Reshaping a minibinder, swap by swap

The target is a ribosomal protein/NADH dehydrogenase domain-containing protein from Saccharomycetales, possibly just one domain of it: MSQMFPKLPTGRFTRQFARLNNIANFPNSAVRVPATVNRLELVLKQNVQQGHMGLHQFKKWNLPTIQFHNPELCIVVKRVKVESKDEALKVPASLVINYTDGTSKTFDCKNKRSEDIMTQFIDLTGAEKVPDSEIPVWGRK

The starting design is a 68-residue minibinder: DIEFFLRAAKIRVNFNFDFESDKDIYIVNARMKKIRKIKDKKEKEKKLYLLLRYLIKLIRRRRREREQ

Backbone model:
């Protein structure tokens, strides 16, 4: 795959292809989620204070790659608007996994790093790594 | 392949705007549908290039709108 597009302008698409490649293969995030998981829900505040940064980073960087390899997975992101610090302290940073048998598991992501959240996601879902040969790469090879 | 490219492009748009549906997403989907129907490989690849340019402009425009 040395060239995906005939006679594409060189240089100016290198950065855009890198962005698309990150969607297909952000580190540790190219996984296939078992069919036992039917829905993924994230709950976090609109701002990242009080420990929401890790889940925000997970949503921004890991979750697109997860969705790329699981196109039928229903993903819902709920942003909570808070008007006071007292309300903000009560809002969870949650990763909720809904299983097809009607059960669910909730992971408390408050004060967790995105890498740790990704590890816990894999443990809770049983997700398996996508082989490198099955991950597309654009613009370089 | 072309279908993986279109999937990645759509995900980039959706996640940049928190899954919010609007007319820009509709236009992107319509362009993808037209590209899928193109039989000539050379023309299809040209249209994919043009879609990528449009997505770049769309993301930049919406980033500016959010900053206001």
């Amino acid at each position: 795959m040395s060239q995906m597009f005939p006679k594409l302008p060189t240089g100016r698409f290198t950065r855009q292809f890198a962005r698309l490649n990150n969607i297909a293969n952000f580190p540790n995030s190219a996984v296939r989620v078992p069919a036992t998981v039917n829905r993924l829900e994230l709950v976090l505040k609109q701002n990242v204070q009080q420990g929401h940064m890790g889940l925000h980073q997970f949503k921004k960087w890991n979750l697109p790659t997860i969705q790329f390899h699981n196109p039928e997975l229903c993903i819902v992101v709920k942003r909570v608007k808070v008007e006071s610090k007292d309300e903000a302290l009560k809002v969870p940073a949650s990763l909720v996994i809904n299983y097809t048998d009607g059960t669910s598991k909730t992971f408390d992501c408050k004060n967790k790093r995105s890498e740790d959240i990704m590890t816990q996601f894999i443990d809770l879902t049983g997700a398996e790594k996508v082989p490198d040969s099955e991950i597309p790469v654009w613009g370089r090879k | 392949d072309i279908e993986f490219f279109l999937r990645a492009a759509k995900i980039r748009v959706n996640f940049n705007f928190d899954f919010e549906s609007d007319k820009d997403i509709y236009i992107v989907n319509a362009r993808m549908k037209k590209i899928r129907k193109i039989k000539d490989k050379k023309e299809k690849e040209k249209k994919l290039y043009l879609l990528l340019r449009y997505l770049i402009k769309l993301i930049r425009r919406r980033r500016r709108e959010r900053e206001q």

The target site combines greasy side chains, including L20, I23, F68 and W138, with the positive charges of R15, R19, K59 and R79. The binder lays its first helix across it, while its third helix sits near target F13 and Q16. All structures and binding effects here are computed, and none has been tested experimentally. Swaps always refer to the binder, and each trial is compared with the working design, the best one so far.

What does D18A+L48P do? Predicted binding is weaker, and the model cannot place the variant reliably. Alanine gives up the salt bridges from binder loop residue D18 to target K59 and R79. Proline replaces a contact with target F5 and may distort the third helix. Either could be responsible.

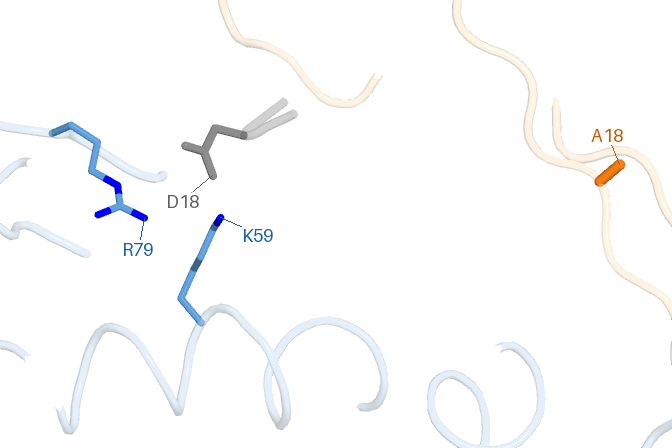
D18A near target K59 and R79, overlaid on the earlier pose, with the old side chain gray, the new one orange and target residues blue. Only one of the repeated predictions is pictured each time, with dashes for its possible hydrogen bonds; the text goes by what most predictions agree on, which may be fewer bonds.

How about R12W+L52F? The pair is expected to hurt, and its pose is uncertain. Binder R12, in the first helix, hydrogen-bonds to target Q16 and lies against R19 and I23, while L52, in the third, touches target F13. Aromatic rings may fit these spaces poorly.

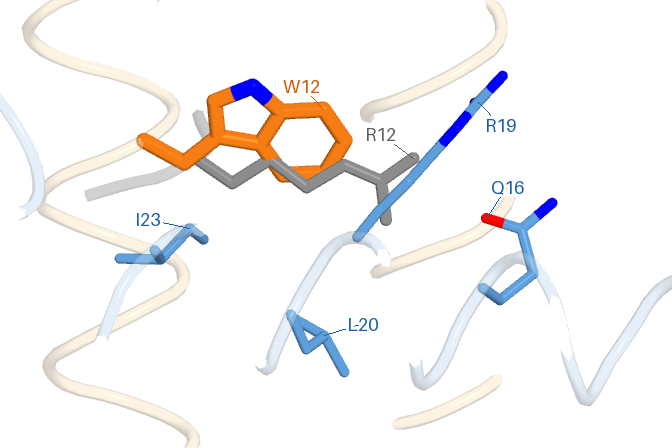
R12W beside target Q16, R19, L20 and I23.

Where does R7I+R12K land? It scores below the working design, with no dependable pose. Binder R7, in the first helix, hydrogen-bonds to the backbone of target F68 and rests against F68 and P71. Isoleucine's side chain cannot make that bond, and lysine at 12 keeps the charge but may miss arginine's bond to target Q16.

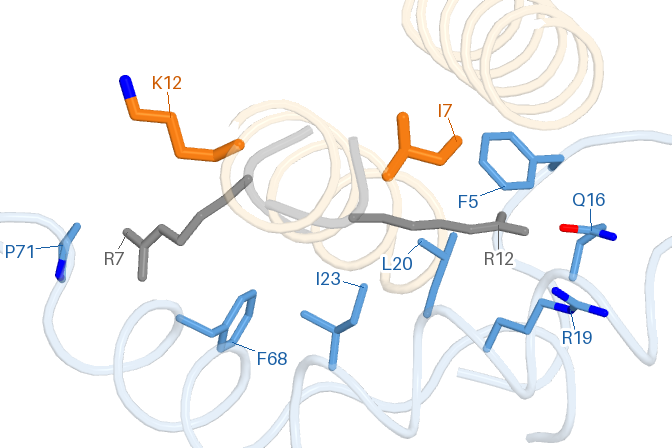
R7I+R12K overlaid on the earlier pose, near target Q16, R19, F68 and P71.

What comes of D1L+L52I? Predicted binding weakens, and the placement is unclear. Binder D1 only grazes target W138, so it has little contact to lose. Isoleucine at 52 stays greasy but branches closer to the backbone, which might spoil the fit.

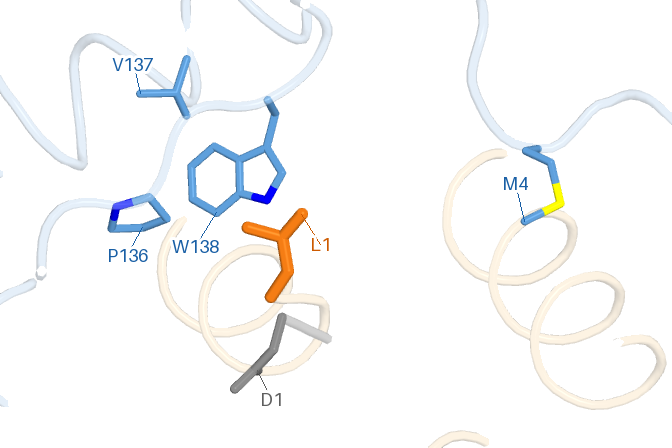
D1L near target P136, V137 and W138.

And F4I+R12N? These swaps are expected to hurt, leaving the pose in doubt. Binder F4, early in the first helix, nestles against target F68, P136 and W138. Isoleucine may suit that pocket less well, or the short asparagine may lose arginine's reach to target Q16 and I23.

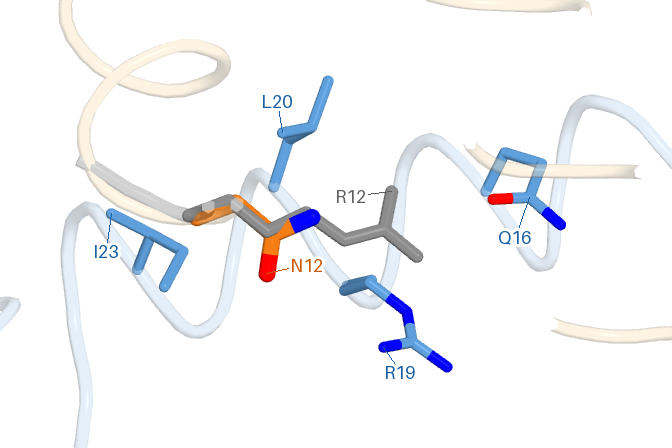
R12N beside target Q16, R19, L20 and I23.

What happens with A8Q+R12P? The variant scores below the working design and finds no settled position. Binder A8 sits against target F68 and W138, where glutamine may be too large. Proline at 12 could also kink the first helix.

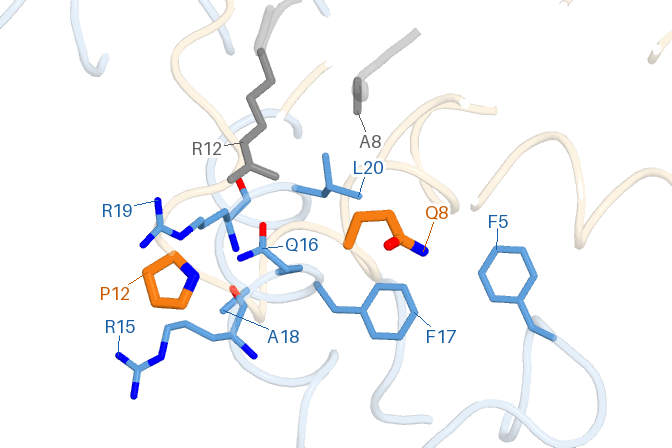
A8Q+R12P overlaid on the earlier pose, near target Q16, F17, R19 and L20.

How does R7K+R12Y fare? Predicted binding is weaker, again without a trustworthy pose. Both arginines make hydrogen bonds that their replacements may not reproduce. Binder R12 lies near the like charge of target R19, yet no pair that replaces it has helped, perhaps because its shape and bonding outweigh the repulsion.

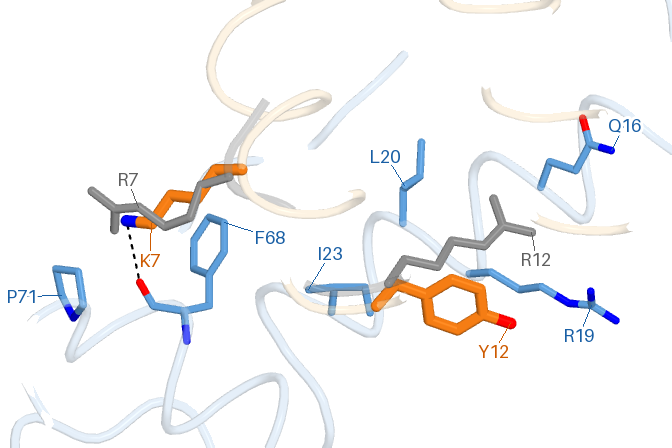
R7K+R12Y near target Q16, R19, F68 and P71.

What about K42D+I56E? Predicted binding is stronger, and this becomes the working design. In the third helix, E56 keeps isoleucine's contact with target Q16 and adds a salt bridge to R19. That is the likeliest explanation, since position 42 makes no lasting contact before or after, although both swaps make the binder less positive opposite a positive site.

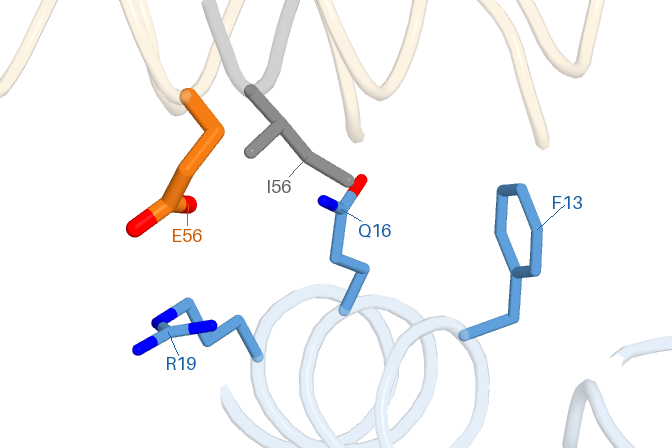
I56E with target F13, Q16 and R19.

What is the effect of F4Y+Y49F? Predicted binding is about the same, so neither swap is kept. Tyrosine at 4 meets the same target residues, F68, P136 and W138. In the third helix, F49 still touches target F5 and F13 but loses L8 and a hydrogen bond to the F5 backbone. That bond seems dispensable, unless the two swaps offset each other.

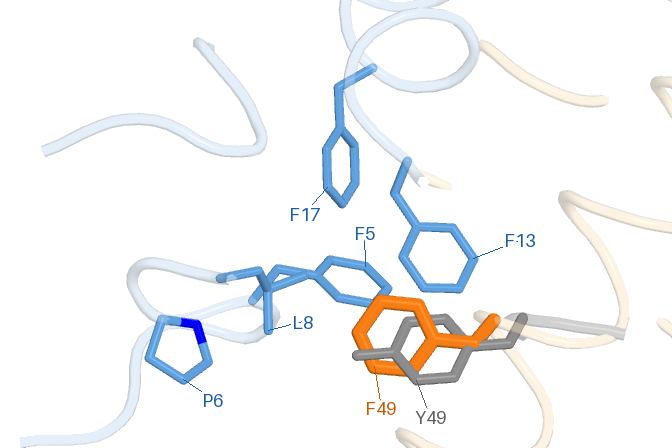
Y49F near target F5, L8, F13 and F17.

How does A9H+D42N turn out? It scores far below the working design, and the model loses track of the pose. Binder A9, in the first helix, just brushes target L20 and may have little room to grow. Position 42 loses a negative charge but had no stable contact, so the contacts explain little of the drop.

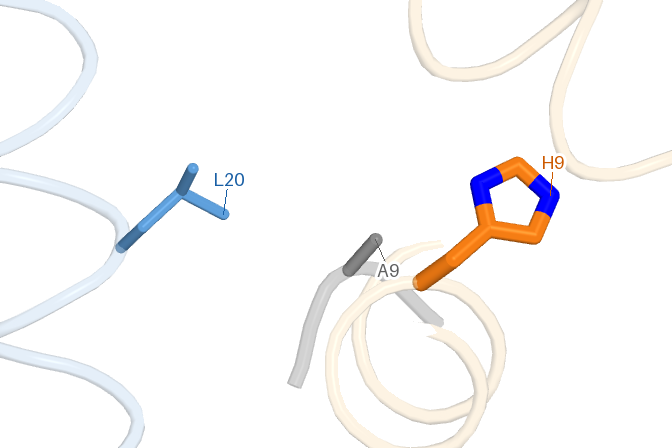
A9H beside target L20.

What does F5M+K46E bring? The pair is expected to help, and both swaps are carried forward. In the first helix, flexible methionine keeps the contacts with target L20 and W138 and lets go of target F5. New contacts appear from binder A8 to target I23, R53 to F13 and E56 to R15, suggesting a snugger fit. E46, like the lysine before it, has no consistent partner here, though its charge may suit the site.

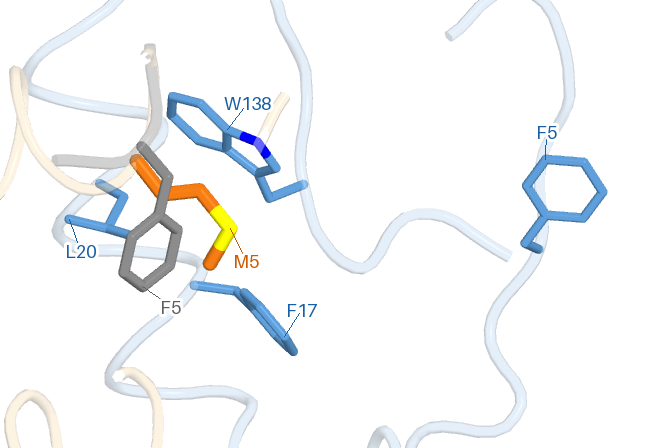
F5M among target F5, F17, L20 and W138.

And R7K+L52Q? Predicted binding is much weaker, with no reliable placement. Binder L52 now lies against target Q16 and L20, and glutamine puts a polar group into that partly greasy spot. Lysine at 7 may also lose the bond to the target F68 backbone.

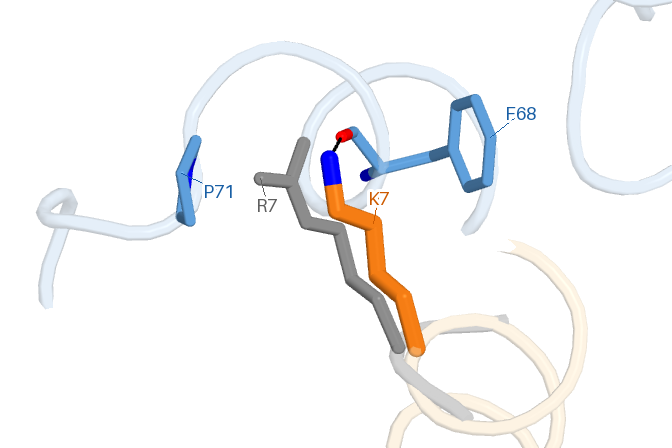
R7K beside target F68 and P71.

What follows from A8L+F15K? The swaps are expected to hurt badly, and the pose is unresolved. Binder A8 is now enclosed by target L20, I23, F68 and W138, so leucine, like glutamine earlier, may be too big. Further along the helix, F15 covers target L63, P64 and Q67, and its backbone bonds to K59. Lysine trades that ring for a positive charge near another.

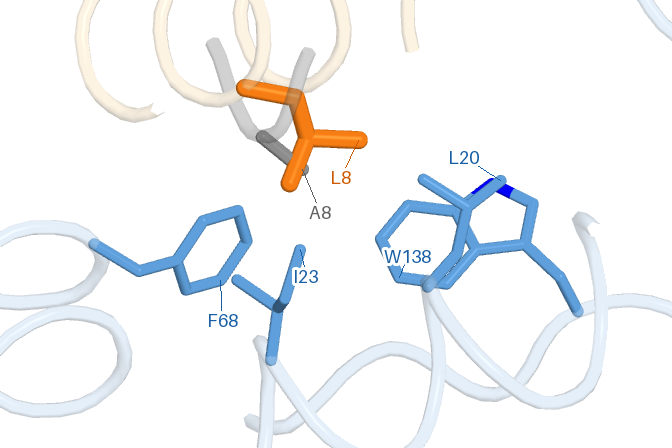
A8L among target L20, I23, F68 and W138.

Where does L52S+R60D end up? It scores well below the working design and cannot be placed with confidence. Aspartate might relieve the repulsion between binder R60, in the third helix, and target R15. Any such benefit could be swamped by serine giving up leucine's contact with target Q16 and L20.

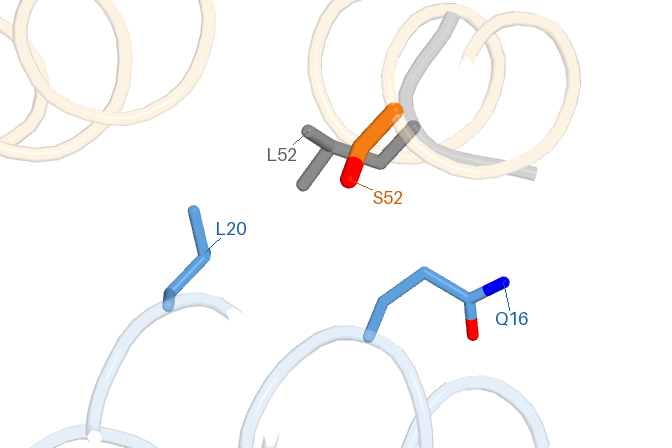
L52S near target Q16 and L20.

What about A9V+Y49P? Predicted binding is far weaker. Valine makes fuller contact with target L20, but proline only skims target Q16 and F17, where tyrosine lay against F13 and F17. Binder A8 also loses target L20, and D18 loses both salt bridges. A bent third helix or crowding at 9 could have shifted the whole binder.

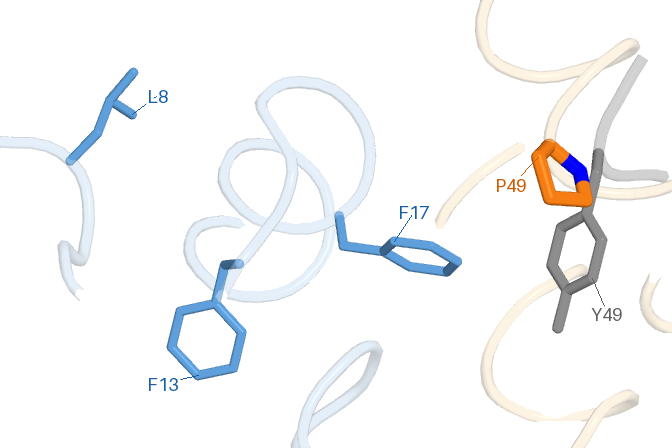
Y49P near target L8, F13 and F17.

How does F4L+R53K do? It scores above the working design and takes its place. Leucine keeps the contacts with target F68, P136 and W138, so this pocket does not seem to require a ring. In the third helix, K53 still touches target F13 and, though also positive, no longer sits close to target R12. Eased repulsion may contribute, but neither swap is tested alone.

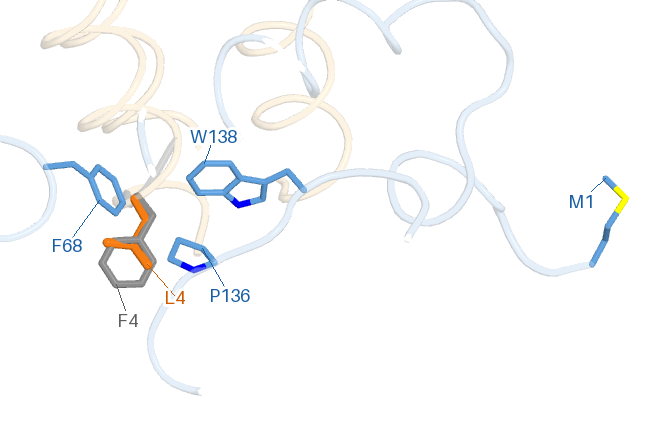
F4L with target F68, P136 and W138.

What does D1S+L52Y do? It is expected to hurt a great deal. Serine grazes target W138 as aspartate did, and tyrosine meets target Q16 and L20 as leucine did. Binder E56 gains a hydrogen bond to target Q16, while Y49 loses target F17. These small changes do not explain so large a drop, though every pair replacing L52 has fared worse, suggesting that leucine's particular shape matters.

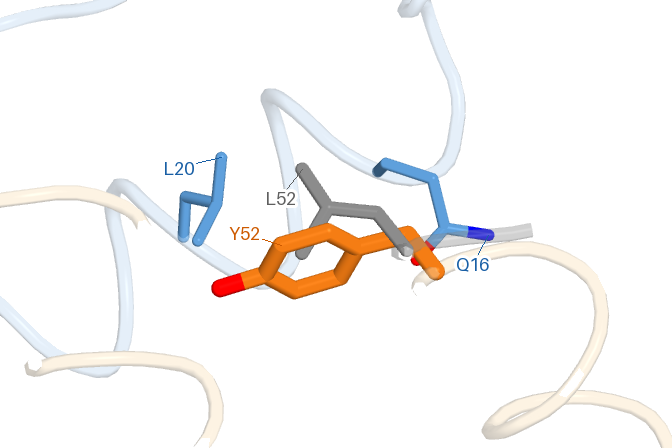
L52Y beside target Q16 and L20.

The best design overall carries F4L+F5M+K42D+K46E+R53K+I56E. It has a confidently modeled interface and far stronger predicted binding than the start. In this model, binder E46 forms a salt bridge with target R12, and D18 keeps its bridge to K59 but not to R79.

Its sequence is: DIELMLRAAKIRVNFNFDFESDKDIYIVNARMKKIRKIKDKDEKEEKLYLLLKYLEKLIRRRRREREQ

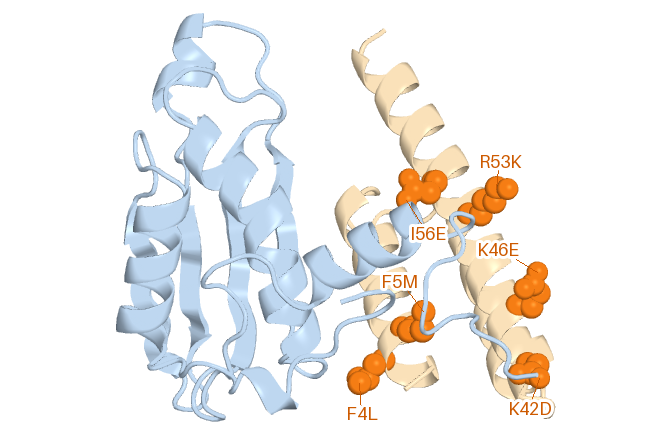
The final complex, with the target pale blue, the binder pale orange and the side chains that differ from the start as orange spheres.

So what does this target want? With the caveat that swaps always came in pairs, the predictions favor a greasy face on the binder's first helix: leucine at 4 and methionine at 5 around target W138, a small alanine at 8 and 9, and I11 and F15 over target P64 and Q67. They favor keeping arginine at 7 and 12, and aspartate at 18 opposite target K59.

On the third helix, they favor an aromatic ring at 49, leucine at 52, lysine at 53, and glutamates at 46 and 56 facing target R12 and R19. They argue against prolines within these helices, larger side chains at 8 or 9, a positive charge at 15, and replacing L52, even with something as similar as isoleucine.